Scientist: A glutamate sits between glycines in a loop of our target, an ABC-type transport auxiliary lipoprotein component domain-containing protein from Rhodobacterales. What does the site around it ask of a nanobody?

The target is: MAFPTRRAVLPWLMLLPGCATLTALDGAARPLPTYDLIPVPGGQGRRRGVALAVVLPSATAALRTDRILVRPDPLSVAYLPEARWSDEVPSLVQSLVVRSIAGTDRLGYVGPAEGGPTPDVALLLRIDAFEAQPITGGEGLASRVSIAATLIRDRDQALLSSRTFAGSAVSQTDDAQTVVAAFQAALDGVLPALSDWTAARV

The starting nanobody is: QVQLQESGGGLVQAGGSLRLSCTTSGFIFDFKYLSWFRQAPGEEREFVGRIRAFTGATRYADSVKGRFTISRDNAKNTFYLQMNSLKTEDTAVYYCAALDRVTKEYYWGQGTQVTVSS

A model of the two together, with the target as the first chain:
């Protein structure tokens, strides 16, 4: 007897909370794709008993965001509307630098300045570029990273060393995934160079 | 709601020039392509050209290459179609359009008439 096929269809969404819940989560409130970046340690070496604190990088207001900055011309700032970083750029860069230097196994402690032990050395960072910009005549963007790094001995505030690390890589399109891959390629040069420099000067 | 509005259409003699403008109420970097289309009476709407919003890379229909140029003014949320060496076959209603990067939907202007007299 074809007794209540219409009623079985109507309460389907309400009587199948697992499927409806999963469908609702998949379709409702679609979050932007979120991208992370991978640390790249420098060379391994003998561990020294130095405690390094990495201070939260300074940056312009345009970079204090979890959005992916695009510079369509030298005086303009825009963002990819369809994607975000996993964290705000200063915090993302701090984490990458901490993990990259720690991955050398050459220091006794490497961590963010917040909540860590009293350091022997502070690493100060300024993010000068963390942006994608157009390639002349191309369909893609160049992802550019430039980080100024300064090592300060904590006990007397002496400047130990200062250096800027820069890298870039080209994406084939302006789609978010290819732009992010180009950021990673730029960091593949920057992070190990910064890590090796840091470990050599502390 | 994103709105696009064309301006600059009119009557021009063959061999003349005309510049169309398209102003968007939305931020132009929310779009992938900023495009021009045209439709002559009794014809289907045809692609004229586009500019990629982030890179500025342009692409044109063969019928207009070398005669038409697309540009943009980012500060004004406006893009342009410069039409030179106009021919009578360029007579059409010209539409601006913008492709949203997130939704993948086109937004369309209402169109502006361009008439090229011999």
């Amino acid at each position: 007897m074809a007794f209540p096929t219409r009623r079985a269809v109507l309460p389907w969404l309400m009587l199948l909370p697992g499927c409806a819940t999963l469908t609702a989560l998949d379709g409702a409130a679609r979050p932007l794709p979120t991208y992370d970046l991978i640390p790249v340690p420098g060379g391994q070496g003998r561990r020294r008993g130095v405690a390094l604190a990495v201070v939260l990088p300074s940056a312009t207001a345009a970079l204090r965001t979890d959005r992916i900055l695009v510079r369509p011309d030298p005086l303009s700032v825009a963002y990819l509307p369809e994607a975000r970083w996993s964290d705000e750029v200063p915090s993302l860069v701090q984490s990458l630098v901490v993990r990259s230097i720690a991955g050398t196994d050459r220091l006794g402690y490497v961590g963010p300045a917040e909540g860590g032990p009293t350091p022997d050395v502070a690493l100060l960072l300024r993010i000068d570029a963390f942006e994608a910009q157009p390639i002349t005549g191309g369909e893609g963007l160049a992802s550019r990273v430039s980080i100024a790094a300064t090592l300060i001995r904590d006990r007397d505030q002496a400047l130990l060393s200062s250096r800027t690390f820069a890298g870039s890589a080209v994406s084939q399109t302006d789609d978010a995934q290819t732009v992010v891959a180009a950021f990673q390629a730029a960091l593949d040069g920057v992070l190990p160079a910064l890590s090796d420099w840091t470990a050599a000067r502390v | 709601q994103v709105q696009l509005q064309e301006s600059g259409g009119g009557l021009v003699q063959a061999g003349g020039s005309l510049r169309l403008s398209c102003t968007t109420s939305g931020f132009i970097f929310d779009f992938k392509y900023l495009s021009w289309f045209r439709q002559a009476p009794g014809e289907e709407r045809e692609f004229v050209g586009r500019i990629r919003a982030f890179t500025g890379a342009t692409r044109y229909a063969d019928s207009v290459k070398g005669r038409f140029t697309i540009s943009r003014d980012n500060a004004k949320n406006t893009f342009y179609l410069q039409m030179n060496s106009l021919k009578t076959e360029d007579t059409a209603v010209y539409y601006c359009a913008a492709l949203d990067r997130v939704t993948k939907e086109y937004y369309w202007g209402q169109g502006t008439q361009v008439t090229v007299s011999s």

Colleague: That residue is the target's Glu139, numbering each chain sequentially rather than by an antibody scheme. Every structure and binding effect here is computed, not measured. Each round is compared with the template, the best design so far.

Scientist: What does F54H do in the binder's CDR2?

Colleague: It is predicted to be strongly deleterious. Phe54 rests against the target's Val70, Leu80 and Asp174, and the smaller, more polar histidine probably suits that largely hydrophobic patch poorly. The variant has no reliable pose to inspect.

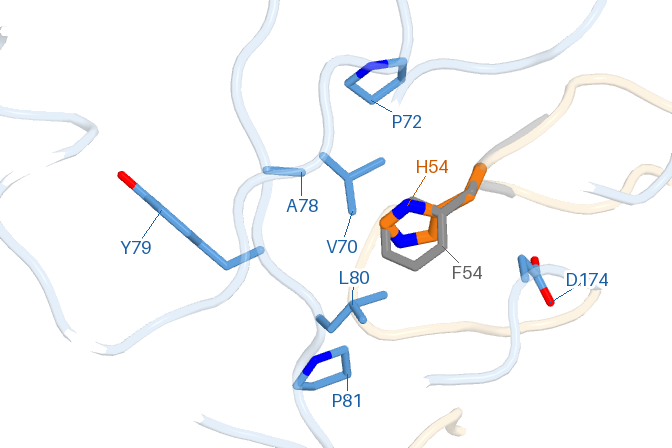
F54H is overlaid on the earlier pose near Val70, Leu80 and Asp174, with the old side chain gray, the new one orange and target residues blue. Only one of the repeated predictions is pictured each time, with dashes for its possible hydrogen bonds; the text counts only contacts that most of the models share.

Scientist: And R52T, in the same loop?

Colleague: That is predicted to be beneficial, and it becomes the template. Arg52 forms salt bridges with the target's Glu139 and Asp174. Threonine hydrogen-bonds to Glu139 instead, while the binder's Lys32 picks up Asp174. A short side chain may relieve crowding among positive charges.

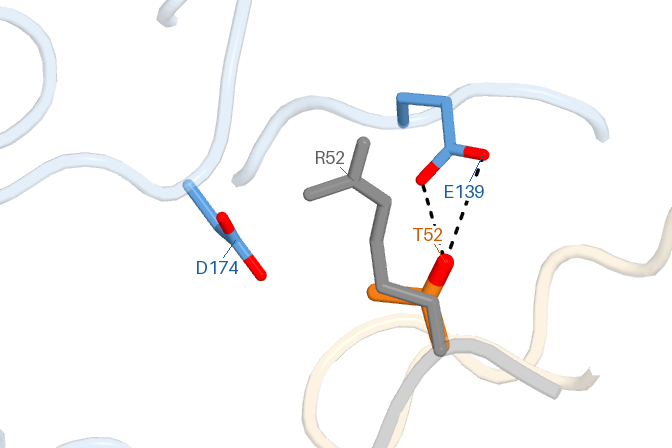
R52T is shown with the target's Glu139 and Asp174.

Scientist: What about R101K in CDR3?

Colleague: Here the prediction is deleterious. Lysine keeps arginine's contact with the target's Pro81 but loses its salt bridges to Glu82 and Asp174 and its hydrogen bond to the Asp174 backbone. The binder's Lys32 also parts from the target's Asp175. Charge alone seems insufficient without those pairings.

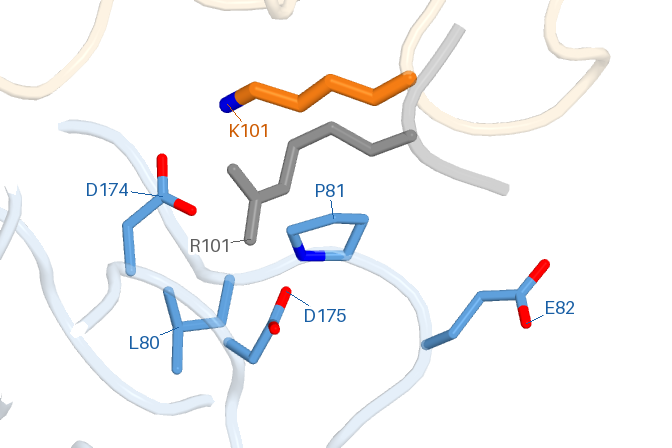
R101K appears beside the target's Pro81, Glu82 and Asp174.

Scientist: How does F54P fare?

Colleague: It is predicted to be severely deleterious, with no trustworthy placement. Proline removes the aromatic ring lying on the target's Val70 and Leu80 and constrains the backbone, and either could be responsible.

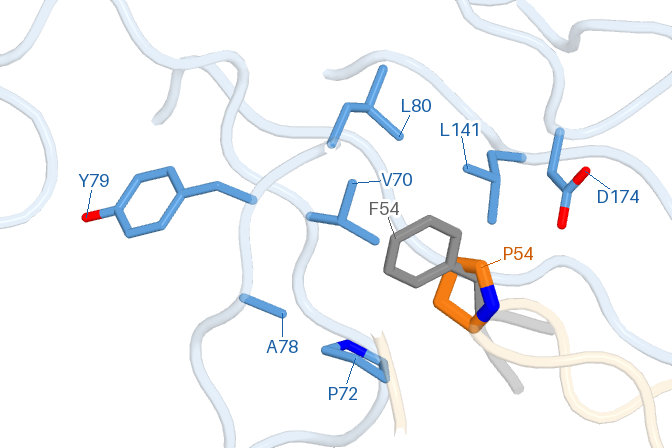
F54P is overlaid on the earlier pose near the target's Val70 and Leu80.

Scientist: And D30M in CDR1?

Colleague: The predicted effect is neutral, so the template stands. Aspartate and methionine both merely graze the target's Pro81, which may explain the indifference.

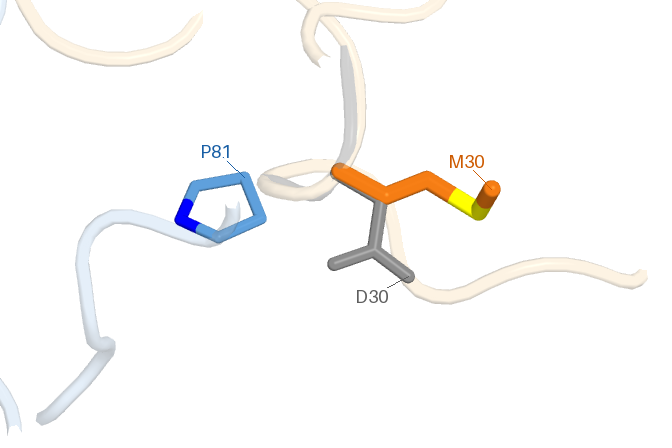
D30M is shown by the target's Pro81, with the old binder overlaid on the new pose.

Scientist: What happens with T55V in CDR2?

Colleague: This too is predicted to be neutral, and Thr55 stays. Valine retains contact with the target's Glu139 and adds Leu141. The pose shifts, and Glu139 trades a hydrogen bond with the binder's Thr52 for a salt bridge with its Arg59, so gains and losses may cancel.

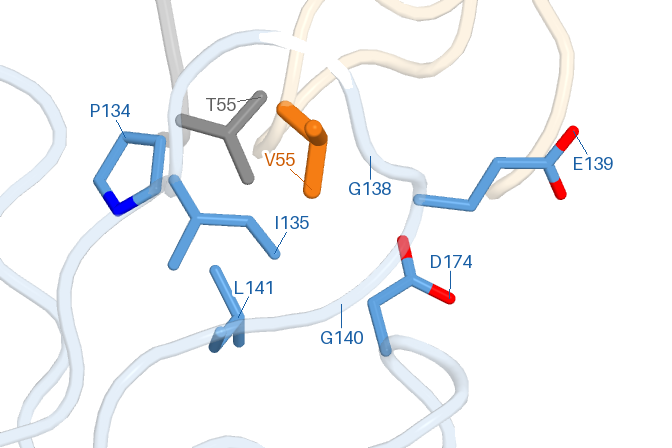
T55V is drawn with the target's Glu139 and Leu141.

Scientist: What about T55S+A57Y?

Colleague: Together they are predicted to be beneficial, and both enter the template. Ser55 still touches the target's Glu139, while Tyr57 extends alanine's contact with Glu139 across Gly137 and Gly138. Glycines leave backbone exposed for a flat ring to cover. Glu139 also gains a hydrogen bond from the binder's Tyr33 and a salt bridge from its Arg50. Neither replacement can be credited alone.

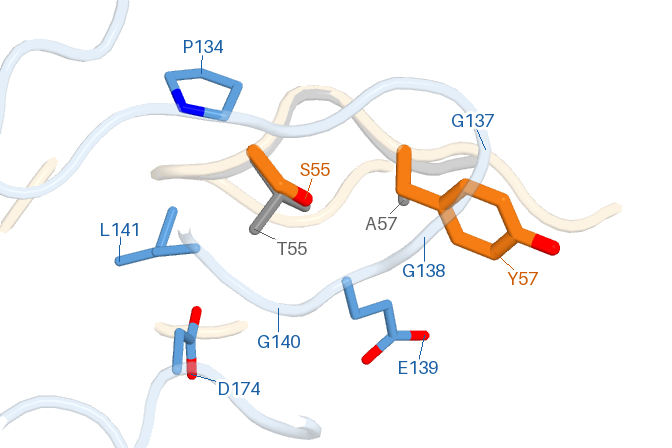
T55S+A57Y is shown along the target's Gly137, Gly138 and Glu139.

Scientist: Then Y57H?

Colleague: Neutral is the prediction, so Tyr57 remains. Histidine covers the same stretch of target loop, suggesting that either ring serves.

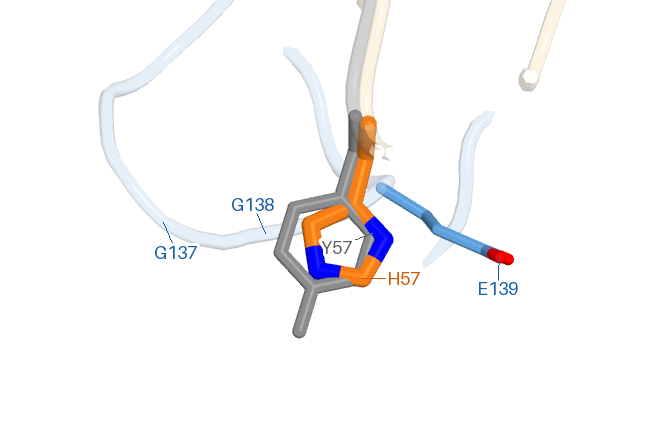
Y57H appears with the target's Gly137, Gly138 and Glu139.

Scientist: What does R101Y do?

Colleague: It is predicted to be neutral and is not kept. Tyrosine gives up the salt bridges, but lies against the target's Pro81 and Asp174 and hydrogen-bonds to the backbone of Asp174 and Ala176. Those contacts may compensate for the missing charge.

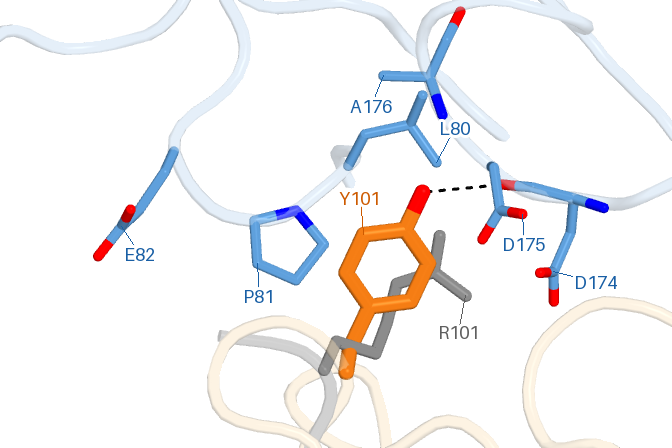
R101Y is drawn with the target's Pro81, Asp174 and Ala176.

Scientist: And F54R?

Colleague: A strongly deleterious effect is predicted. Arginine keeps the target's Leu80, pairs with Glu82 and bonds to the Asp174 backbone, but leaves Val70. The pose moves: the binder's Arg101 loses the target's Pro81 and Glu82, and the salt bridge from the binder's Lys32 to Asp175 breaks. The new charge apparently competes with existing pairings.

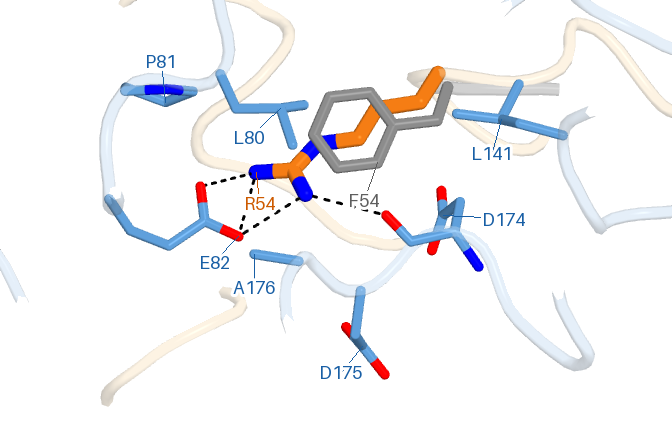
F54R is shown near the target's Leu80, Glu82 and Asp174, with the old binder overlaid on the new pose.

Scientist: How about T52K+S55G?

Colleague: The pair is predicted to be strongly deleterious. Lys52 forms salt bridges with the target's Glu139 and Asp174, which Thr52 only brushes in this template. However, Gly55 loses serine's contact with Glu139, and the binder's Arg50 loses its salt bridge there. Crowded charges or a more flexible loop could be at fault, but this round cannot separate them.

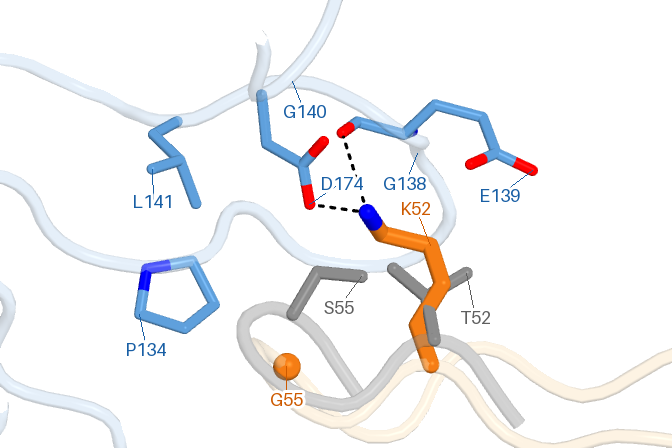
T52K+S55G appears with the target's Pro134, Glu139 and Asp174.

Scientist: What does R101K do on the current template?

Colleague: Now it is predicted to be beneficial, and it is carried forward. Lysine preserves arginine's contact with the target's Pro81, its salt bridges to Glu82 and Asp174 and its backbone hydrogen bond, while nestling closer against those acids. This template differs from the earlier one only by T55S+A57Y, so CDR2 may influence how CDR3 settles.

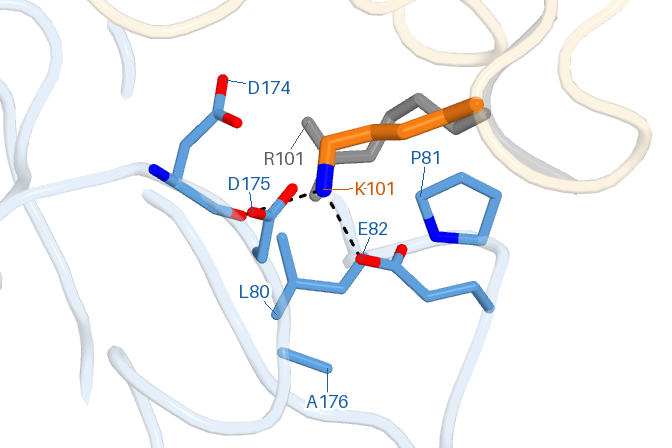
R101K is shown by the target's Pro81, Glu82 and Asp174, with the old binder overlaid on the new pose.

Scientist: And F27Y in CDR1?

Colleague: It is predicted to be neutral, leaving the template unchanged. Phe27 has no lasting target contact here, and tyrosine only skims the target's Val77 and Ala78, probably too lightly to matter.

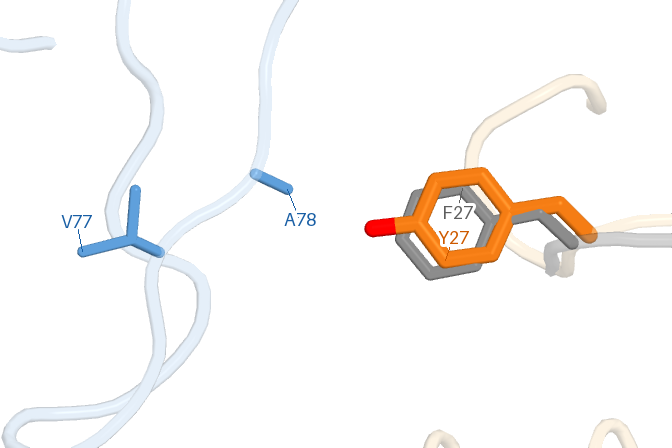
F27Y is drawn with the target's Val77 and Ala78.

Scientist: What about S55Y?

Colleague: That replacement is predicted to be severely deleterious. Serine sits against the target's Glu139, whereas the variant cannot be placed with confidence. Since threonine and valine are also tolerated, tyrosine is plausibly too bulky.

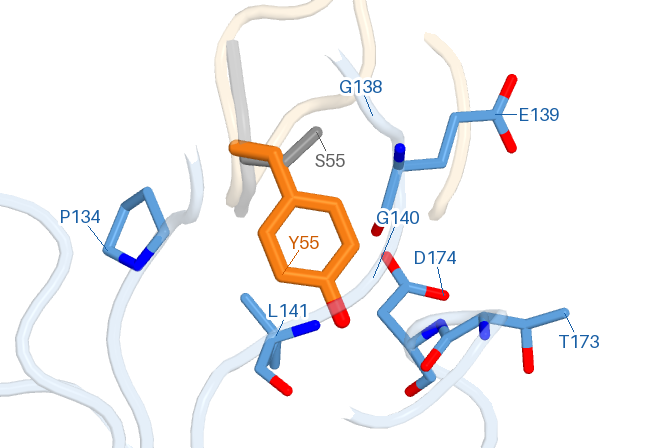
S55Y is overlaid on the earlier pose near the target's Glu139 and Leu141.

Scientist: And Y33H in CDR1?

Colleague: The prediction is deleterious, so Tyr33 stays. Tyrosine leans on the target's Glu139 and hydrogen-bonds to it, while histidine, perhaps too short, makes no consistent contact. The binder's Lys101 also loses its close packing against the target's Asp174.

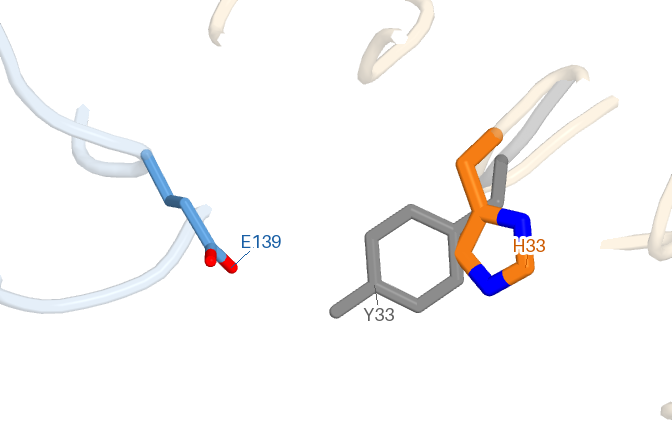
Y33H is shown with the target's Glu139.

Scientist: Which design comes out best overall?

Colleague: The one carrying R52T+T55S+A57Y+R101K. It is predicted to be far better than the start, with a confidently modelled interface.

Its sequence is: QVQLQESGGGLVQAGGSLRLSCTTSGFIFDFKYLSWFRQAPGEEREFVGRITAFSGYTRYADSVKGRFTISRDNAKNTFYLQMNSLKTEDTAVYYCAALDKVTKEYYWGQGTQVTVSS

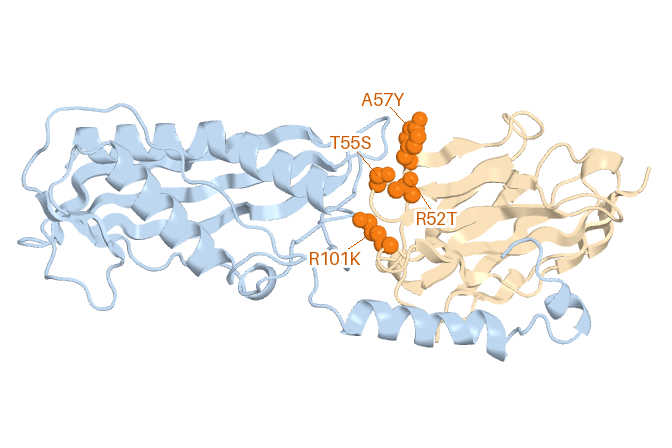
The whole complex shows the target in pale blue, the binder in pale orange and the side chains that differ from the start as orange spheres.

Scientist: So what does this target want from a binder?

Colleague: The predictions favor a hydrophobic center, with the binder's Phe54 on the target's Val70, Leu80 and Pro81. Nearby, the binder's Phe29 covers the target's Pro72 and Ala78, and its Val102 meets Pro81 and Glu82. They also favor well-placed positive charges: the binder's Lys32 for the target's Asp174 and Asp175, and its Lys101 for Glu82 and Asp174, though lysine beats arginine there only with T55S+A57Y present.

Around the target's Glu139, they favor the binder's Tyr33 and Arg50 as polar partners, compact side chains at 52 and 55, and a ring at 57 over the glycines. They argue against histidine, proline or arginine at 54, a bulky ring at 55, histidine at 33 and probably a long positive side chain at 52. A new salt bridge appears to help little when it comes at the expense of those already there.